Q: The target is translation initiation factor IF-1 from Actinomycetota: MSEKEQKIEVDGEVVESYKSGMYRIVLDNGHEALGYTAGKMRRYRIKILIGDRIKLELSPYDLTRGRIVYRYRESDGNVAQPPV

The starting binder is a nanobody, numbered sequentially along its chain: QVQLVESGGALVQPGGSLRLSCAASGFTLRLGVTRWYRQAPGKEREWVAGMFSRSGLTSYEDSVKGRFTISRDDARNTVYLQMNSLKPEDTAVYYCNVVSRDDYWGQGTQVTVSS

Here is the predicted structure of the unmutated complex.
């Protein structure tokens, strides 16, 4: 039986793109974090651009780092961005 | 090259309202994340409100929700903070901040809520 640690998911906006797929993200709670793509996003070659809204899965060991697990499209509007 | 200029800070009575402005030059506000911070005497600077670039979605620190509203006028390249139901604990220097590739800060505007 395997258990996963509770994941902390937070939405944010990409404000800077670094080489190697790292990104600077301003989170909806006002904090900043570094994000990276992995898994499905890398396999599907999903591009992350400055200004994109994304969902970040934060590391339980370092709340300033996380995995980008979703890129919101313009058609998503406010569906995935409730007010905090 | 980039300049943020806050204005609108004043002395106001408890329960009153105030609108702060942050005019930007050398940078298009819609292209970055705009935030308001405040710093009261003897306290650390704290985040108050934010507005995201493309979506325009807003977020607020818990103590100001329902009282403060951040907004942006893209034509004037200016972001605002409407502050209602002001309390003495809102007394602080308020700073405009824009995050993009670089961080930009204004010099601040003093808000004083006197009992």

A: All structures and binding changes here are computed, and none is confirmed by measurement.

Q: What does F52A/D102Q do in the binder?

A: It is favored by the calculation and becomes the current lead. In CDR2, F52 lay against target E13, V26, L27 and D28, whereas alanine only grazes E13 and R53. Position 102 in CDR3 makes no lasting contact either way. Removing a bulky ring or a negative charge near this acidic surface could help, but the two substitutions are not separated.

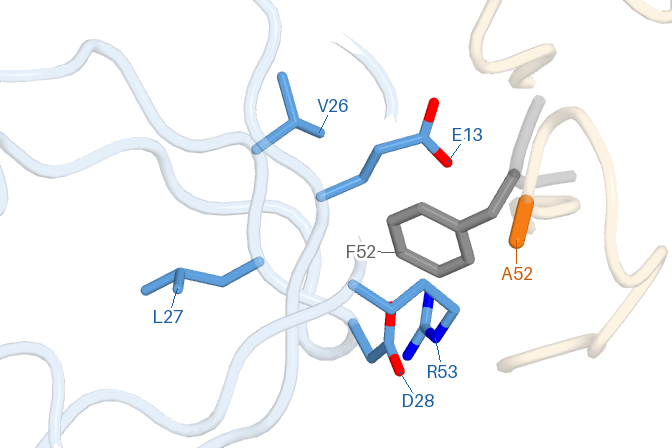
F52A beside target E13, V26, L27, D28 and R53, with the old side chain gray, the new one orange and target residues blue. Here and below, any dashes link polar atoms that lie close in one sampled model; the text goes by what most predictions agree on, which may be fewer bonds.

Q: And L57H in CDR2?

A: This is computed to be favorable and is carried forward. Leucine and histidine both rest against target R53, so the contacts do not explain the gain.

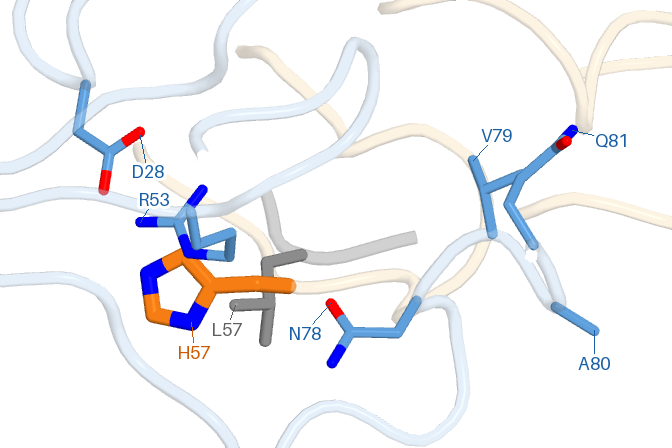
L57H near target D28, R53 and N78 to Q81.

Q: What about S53A, in the same loop?

A: The calculation disfavors it, so serine stays. Alanine keeps the backbone hydrogen bond to target E13 but loses the one from the hydroxyl, which probably accounts for the cost.

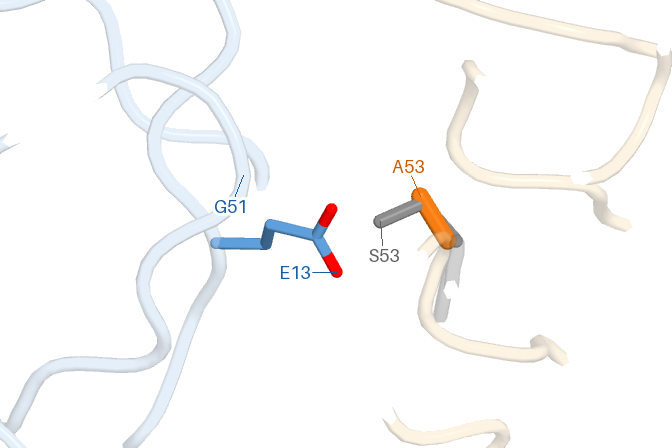
S53A with target E13 and G51.

Q: How does S100Y in CDR3 fare?

A: It is favored and joins the current lead. Serine only brushed target V15 and R24, while tyrosine packs against I50. Binder R101 also gains a backbone hydrogen bond with target V15, although binder Y37 loses its bond to target G30. The ring may help by covering hydrophobic surface and settling the loop.

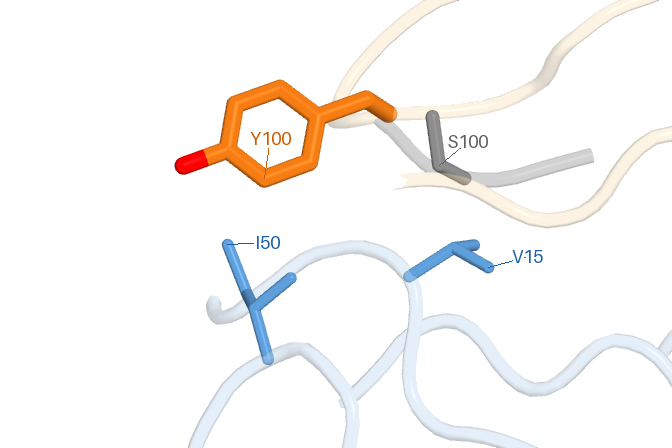
S100Y with target V15 and I50.

Q: What happens with D103N in CDR3?

A: It is computed to be unfavorable and is dropped. Aspartate forms a salt bridge with target R24, which neutral asparagine hardly reaches. That pairing seems worth more than relief from the nearby negative charge of target E32.

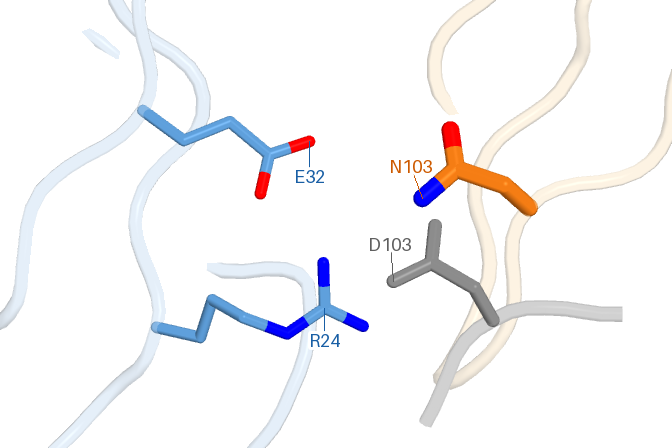
D103N with target R24 and E32.

Q: And the variant H57A/Y100S/Q102D?

A: The calculation strongly disfavors it, and the current lead stands. Alanine trades histidine's contacts with target R53 and Q81 for N78. The other substitutions restore starting residues, and the packing on target I50 and binder R101's backbone bond to target V15 both disappear. This fits the earlier gains, without showing which loss matters most.

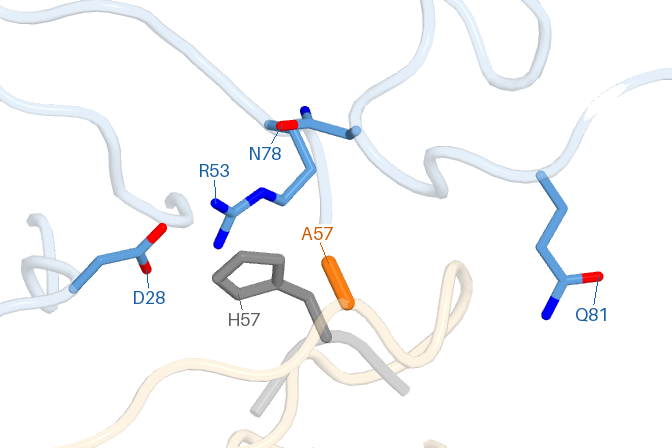
H57A with target D28, R53, N78 and Q81.

Q: What does R35P do at the edge of CDR1?

A: It is computed to be highly unfavorable and is set aside. Arginine makes a salt bridge with target E32, and with proline no reliable binding arrangement emerges. Proline removes the charge and may also distort the binder's strand.

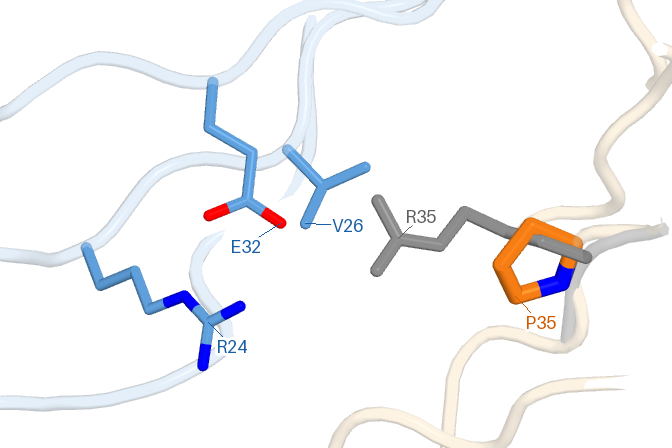
R35P laid onto the earlier pose, with target R24, V26 and E32.

Q: What about R101L in CDR3?

A: It is strongly disfavored, so arginine remains. Leucine preserves the backbone bond to target V15 and the contact with I50, but gives up both packing and a salt bridge with E16. Hydrophobic contact alone appears insufficient here.

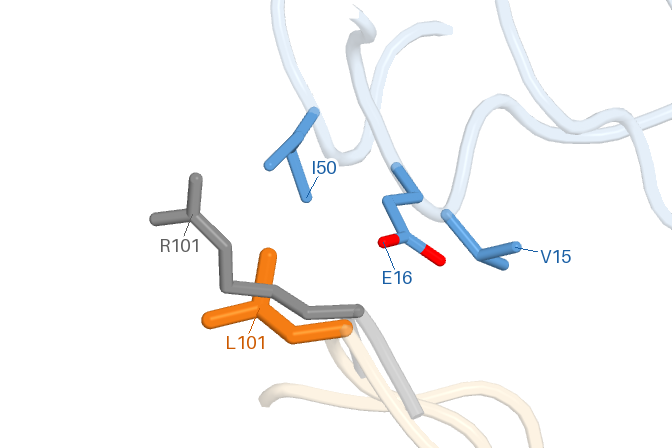
R101L with target V15, E16 and I50.

Q: How does S55E/Y100F/R101Y fare?

A: This variant is computed to be very unfavorable and is not kept. The model cannot place it with confidence. Previously, binder S55 skimmed target R53, Y100 lay on I50 and R101 paired with E16. Losing that charge pair is a plausible cause, but the other substitutions may contribute.

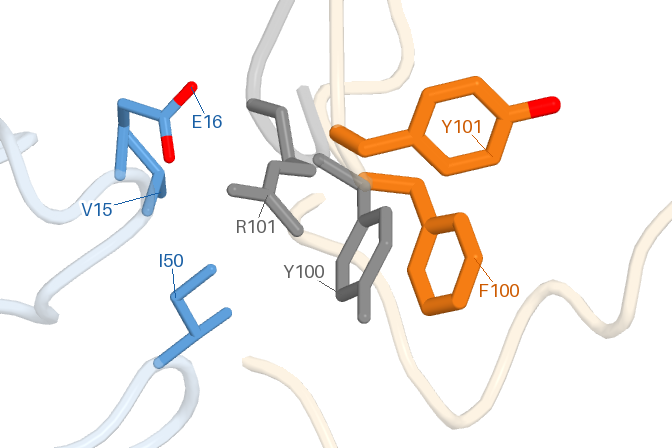
R101Y and Y100F laid onto the earlier pose, with target V15, E16 and I50.

Q: And L31R/T34S in CDR1 together with G56R in CDR2?

A: The calculation favors the combination, which becomes the current lead. None of these positions holds a steady target contact before or after. Elsewhere, binder R54 gains a salt bridge with target D52, and binder H57 a hydrogen bond to target D28. Added positive charge or altered loop shape might be responsible, but no single substitution can be credited.

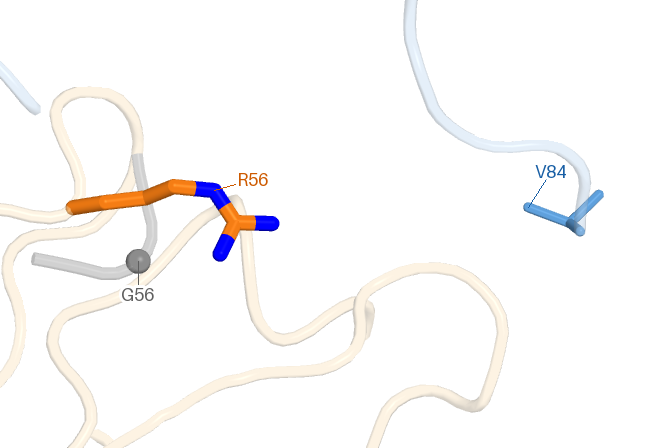
G56R with target V84.

Q: What does S53D/R54M/R101F do?

A: It is heavily disfavored and discarded. No dependable complex is predicted. Binder S53 had hydrogen-bonded to target E13, binder R54 had paired with D52 and E74, and binder R101 with E16. Removing both arginines while placing an acid beside E13 probably spoils the charge match.

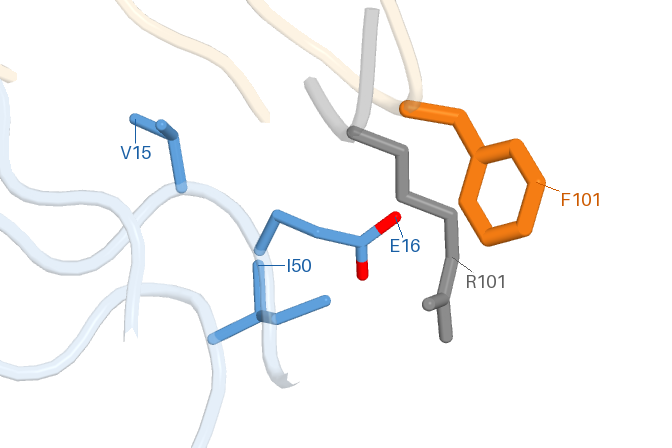
R101F laid onto the earlier pose, with target V15, E16 and I50.

Q: What about S59Q in CDR2?

A: It comes out unfavorable in the calculation, so serine is retained. Both side chains sit against target D28, and the contacts offer no clear reason for the difference.

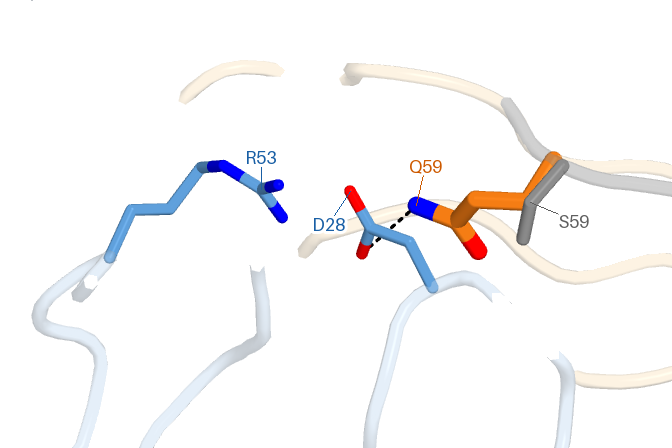
S59Q with target D28 and R53.

Q: And R101Y/D103G?

A: The pair is strongly disfavored, leaving the current lead unchanged. It removes the side chains that form CDR3's salt bridges to target E16 and R24, and the binder's placement becomes uncertain. That agrees with the single substitutions at both positions.

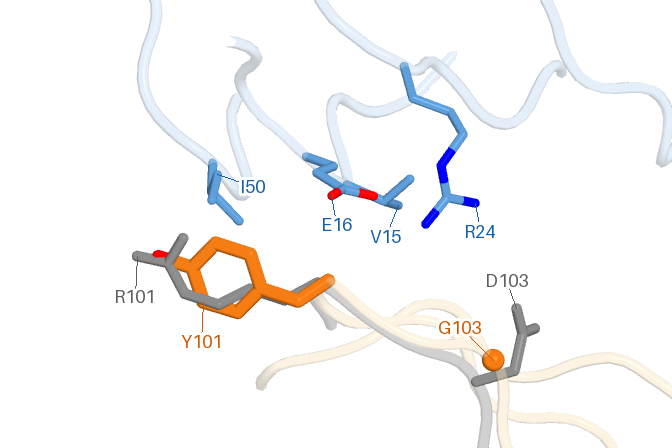
R101Y and D103G with target V15, E16, R24 and I50.

Q: How does R54T/S59R in CDR2 fare?

A: It is computed to be markedly unfavorable and goes no further. Threonine loses the arginine's salt bridges with target D52 and E74 and its hydrogen bond to the G51 backbone. Binder R59 gains a salt bridge with target D28, while binder H57 loses its bond there. The new pairing apparently cannot offset the losses.

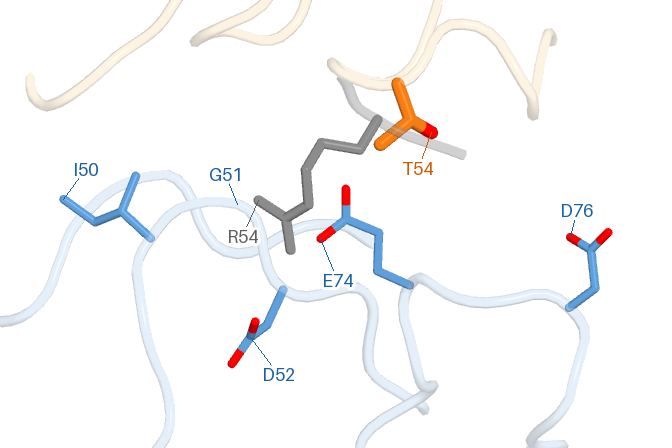
R54T with target I50, G51, D52, E74 and D76.

Q: What happens with R30G/S53E?

A: The calculation strongly disfavors this variant, and it is not adopted. Binder position 30, in CDR1, has no stable contact in either form. Glutamate at 53 loses serine's hydrogen bonds to target E13, the binder shifts, and its R54 loses the bonds to target G51, D52 and E74. Repulsion from E13 is a likely cause, though the glycine may also matter.

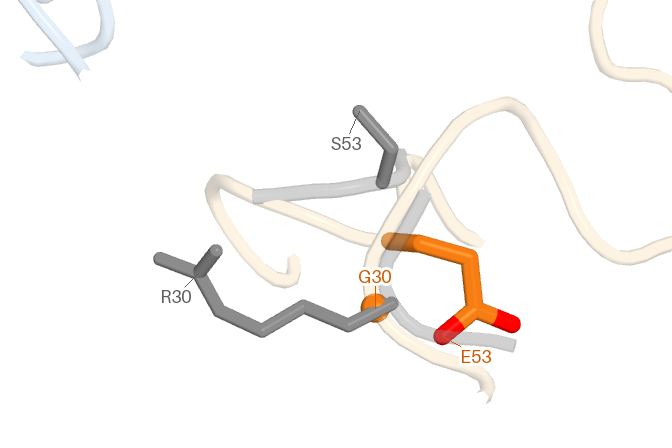
S53E and R30G, with the old binder laid onto the new pose and no target residue close enough to draw.

Q: And R35Q/R54G?

A: This is computed to be highly unfavorable and is not carried forward. The modelled complex is no longer reliable. Binder R35 had engaged target V26 and E32, and binder R54 had engaged G51, D52 and E74. Neither replacement can form a salt bridge, which may leave the binder poorly anchored.

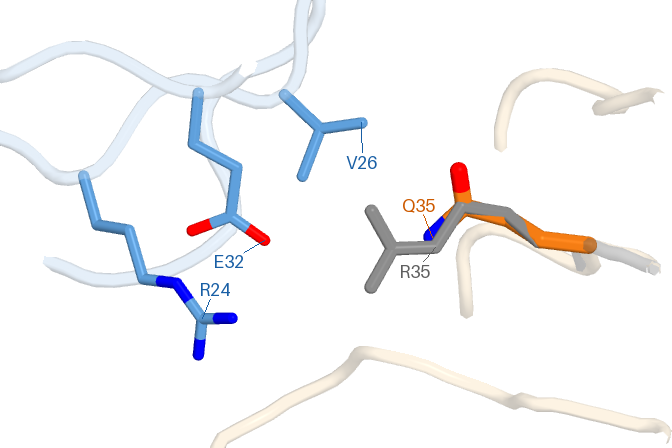
R35Q laid onto the earlier pose, with target R24, V26 and E32.

Q: Which design is best overall?

A: The one carrying L31R/T34S/F52A/G56R/L57H/S100Y/D102Q, which is strongly favored over the start and has a confidently predicted interface: QVQLVESGGALVQPGGSLRLSCAASGFTLRRGVSRWYRQAPGKEREWVAGMASRSRHTSYEDSVKGRFTISRDDARNTVYLQMNSLKPEDTAVYYCNVVYRQDYWGQGTQVTVSS

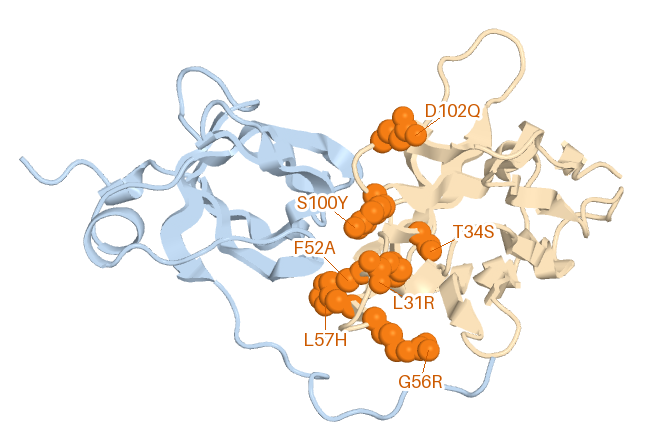
The final complex, with the target pale blue, the binder pale orange and side chains that differ from the start as orange spheres.

Q: What does this target want from a binder?

A: The predictions favor matched charges across a largely acidic face: binder R35 against target E32, R54 against D52 and E74, R101 against E16, and D103 against R24. Single substitutions support R35, R101 and D103, while the case for R54 rests on combined variants.

They also favor a small hydroxyl side chain at binder 53 for target E13, tyrosine at 100 against target I50, and histidine at 57 and serine at 59 beside target D28. Binder V33 and V99 cover target V15, and framework W47 lies on target N29 and G30, though none of these was varied.

The calculations argue against neutralizing the paired charges, placing proline at 35 or lengthening the side chain at 59. Acids at 53 also look unfavorable, although they appeared only alongside other substitutions.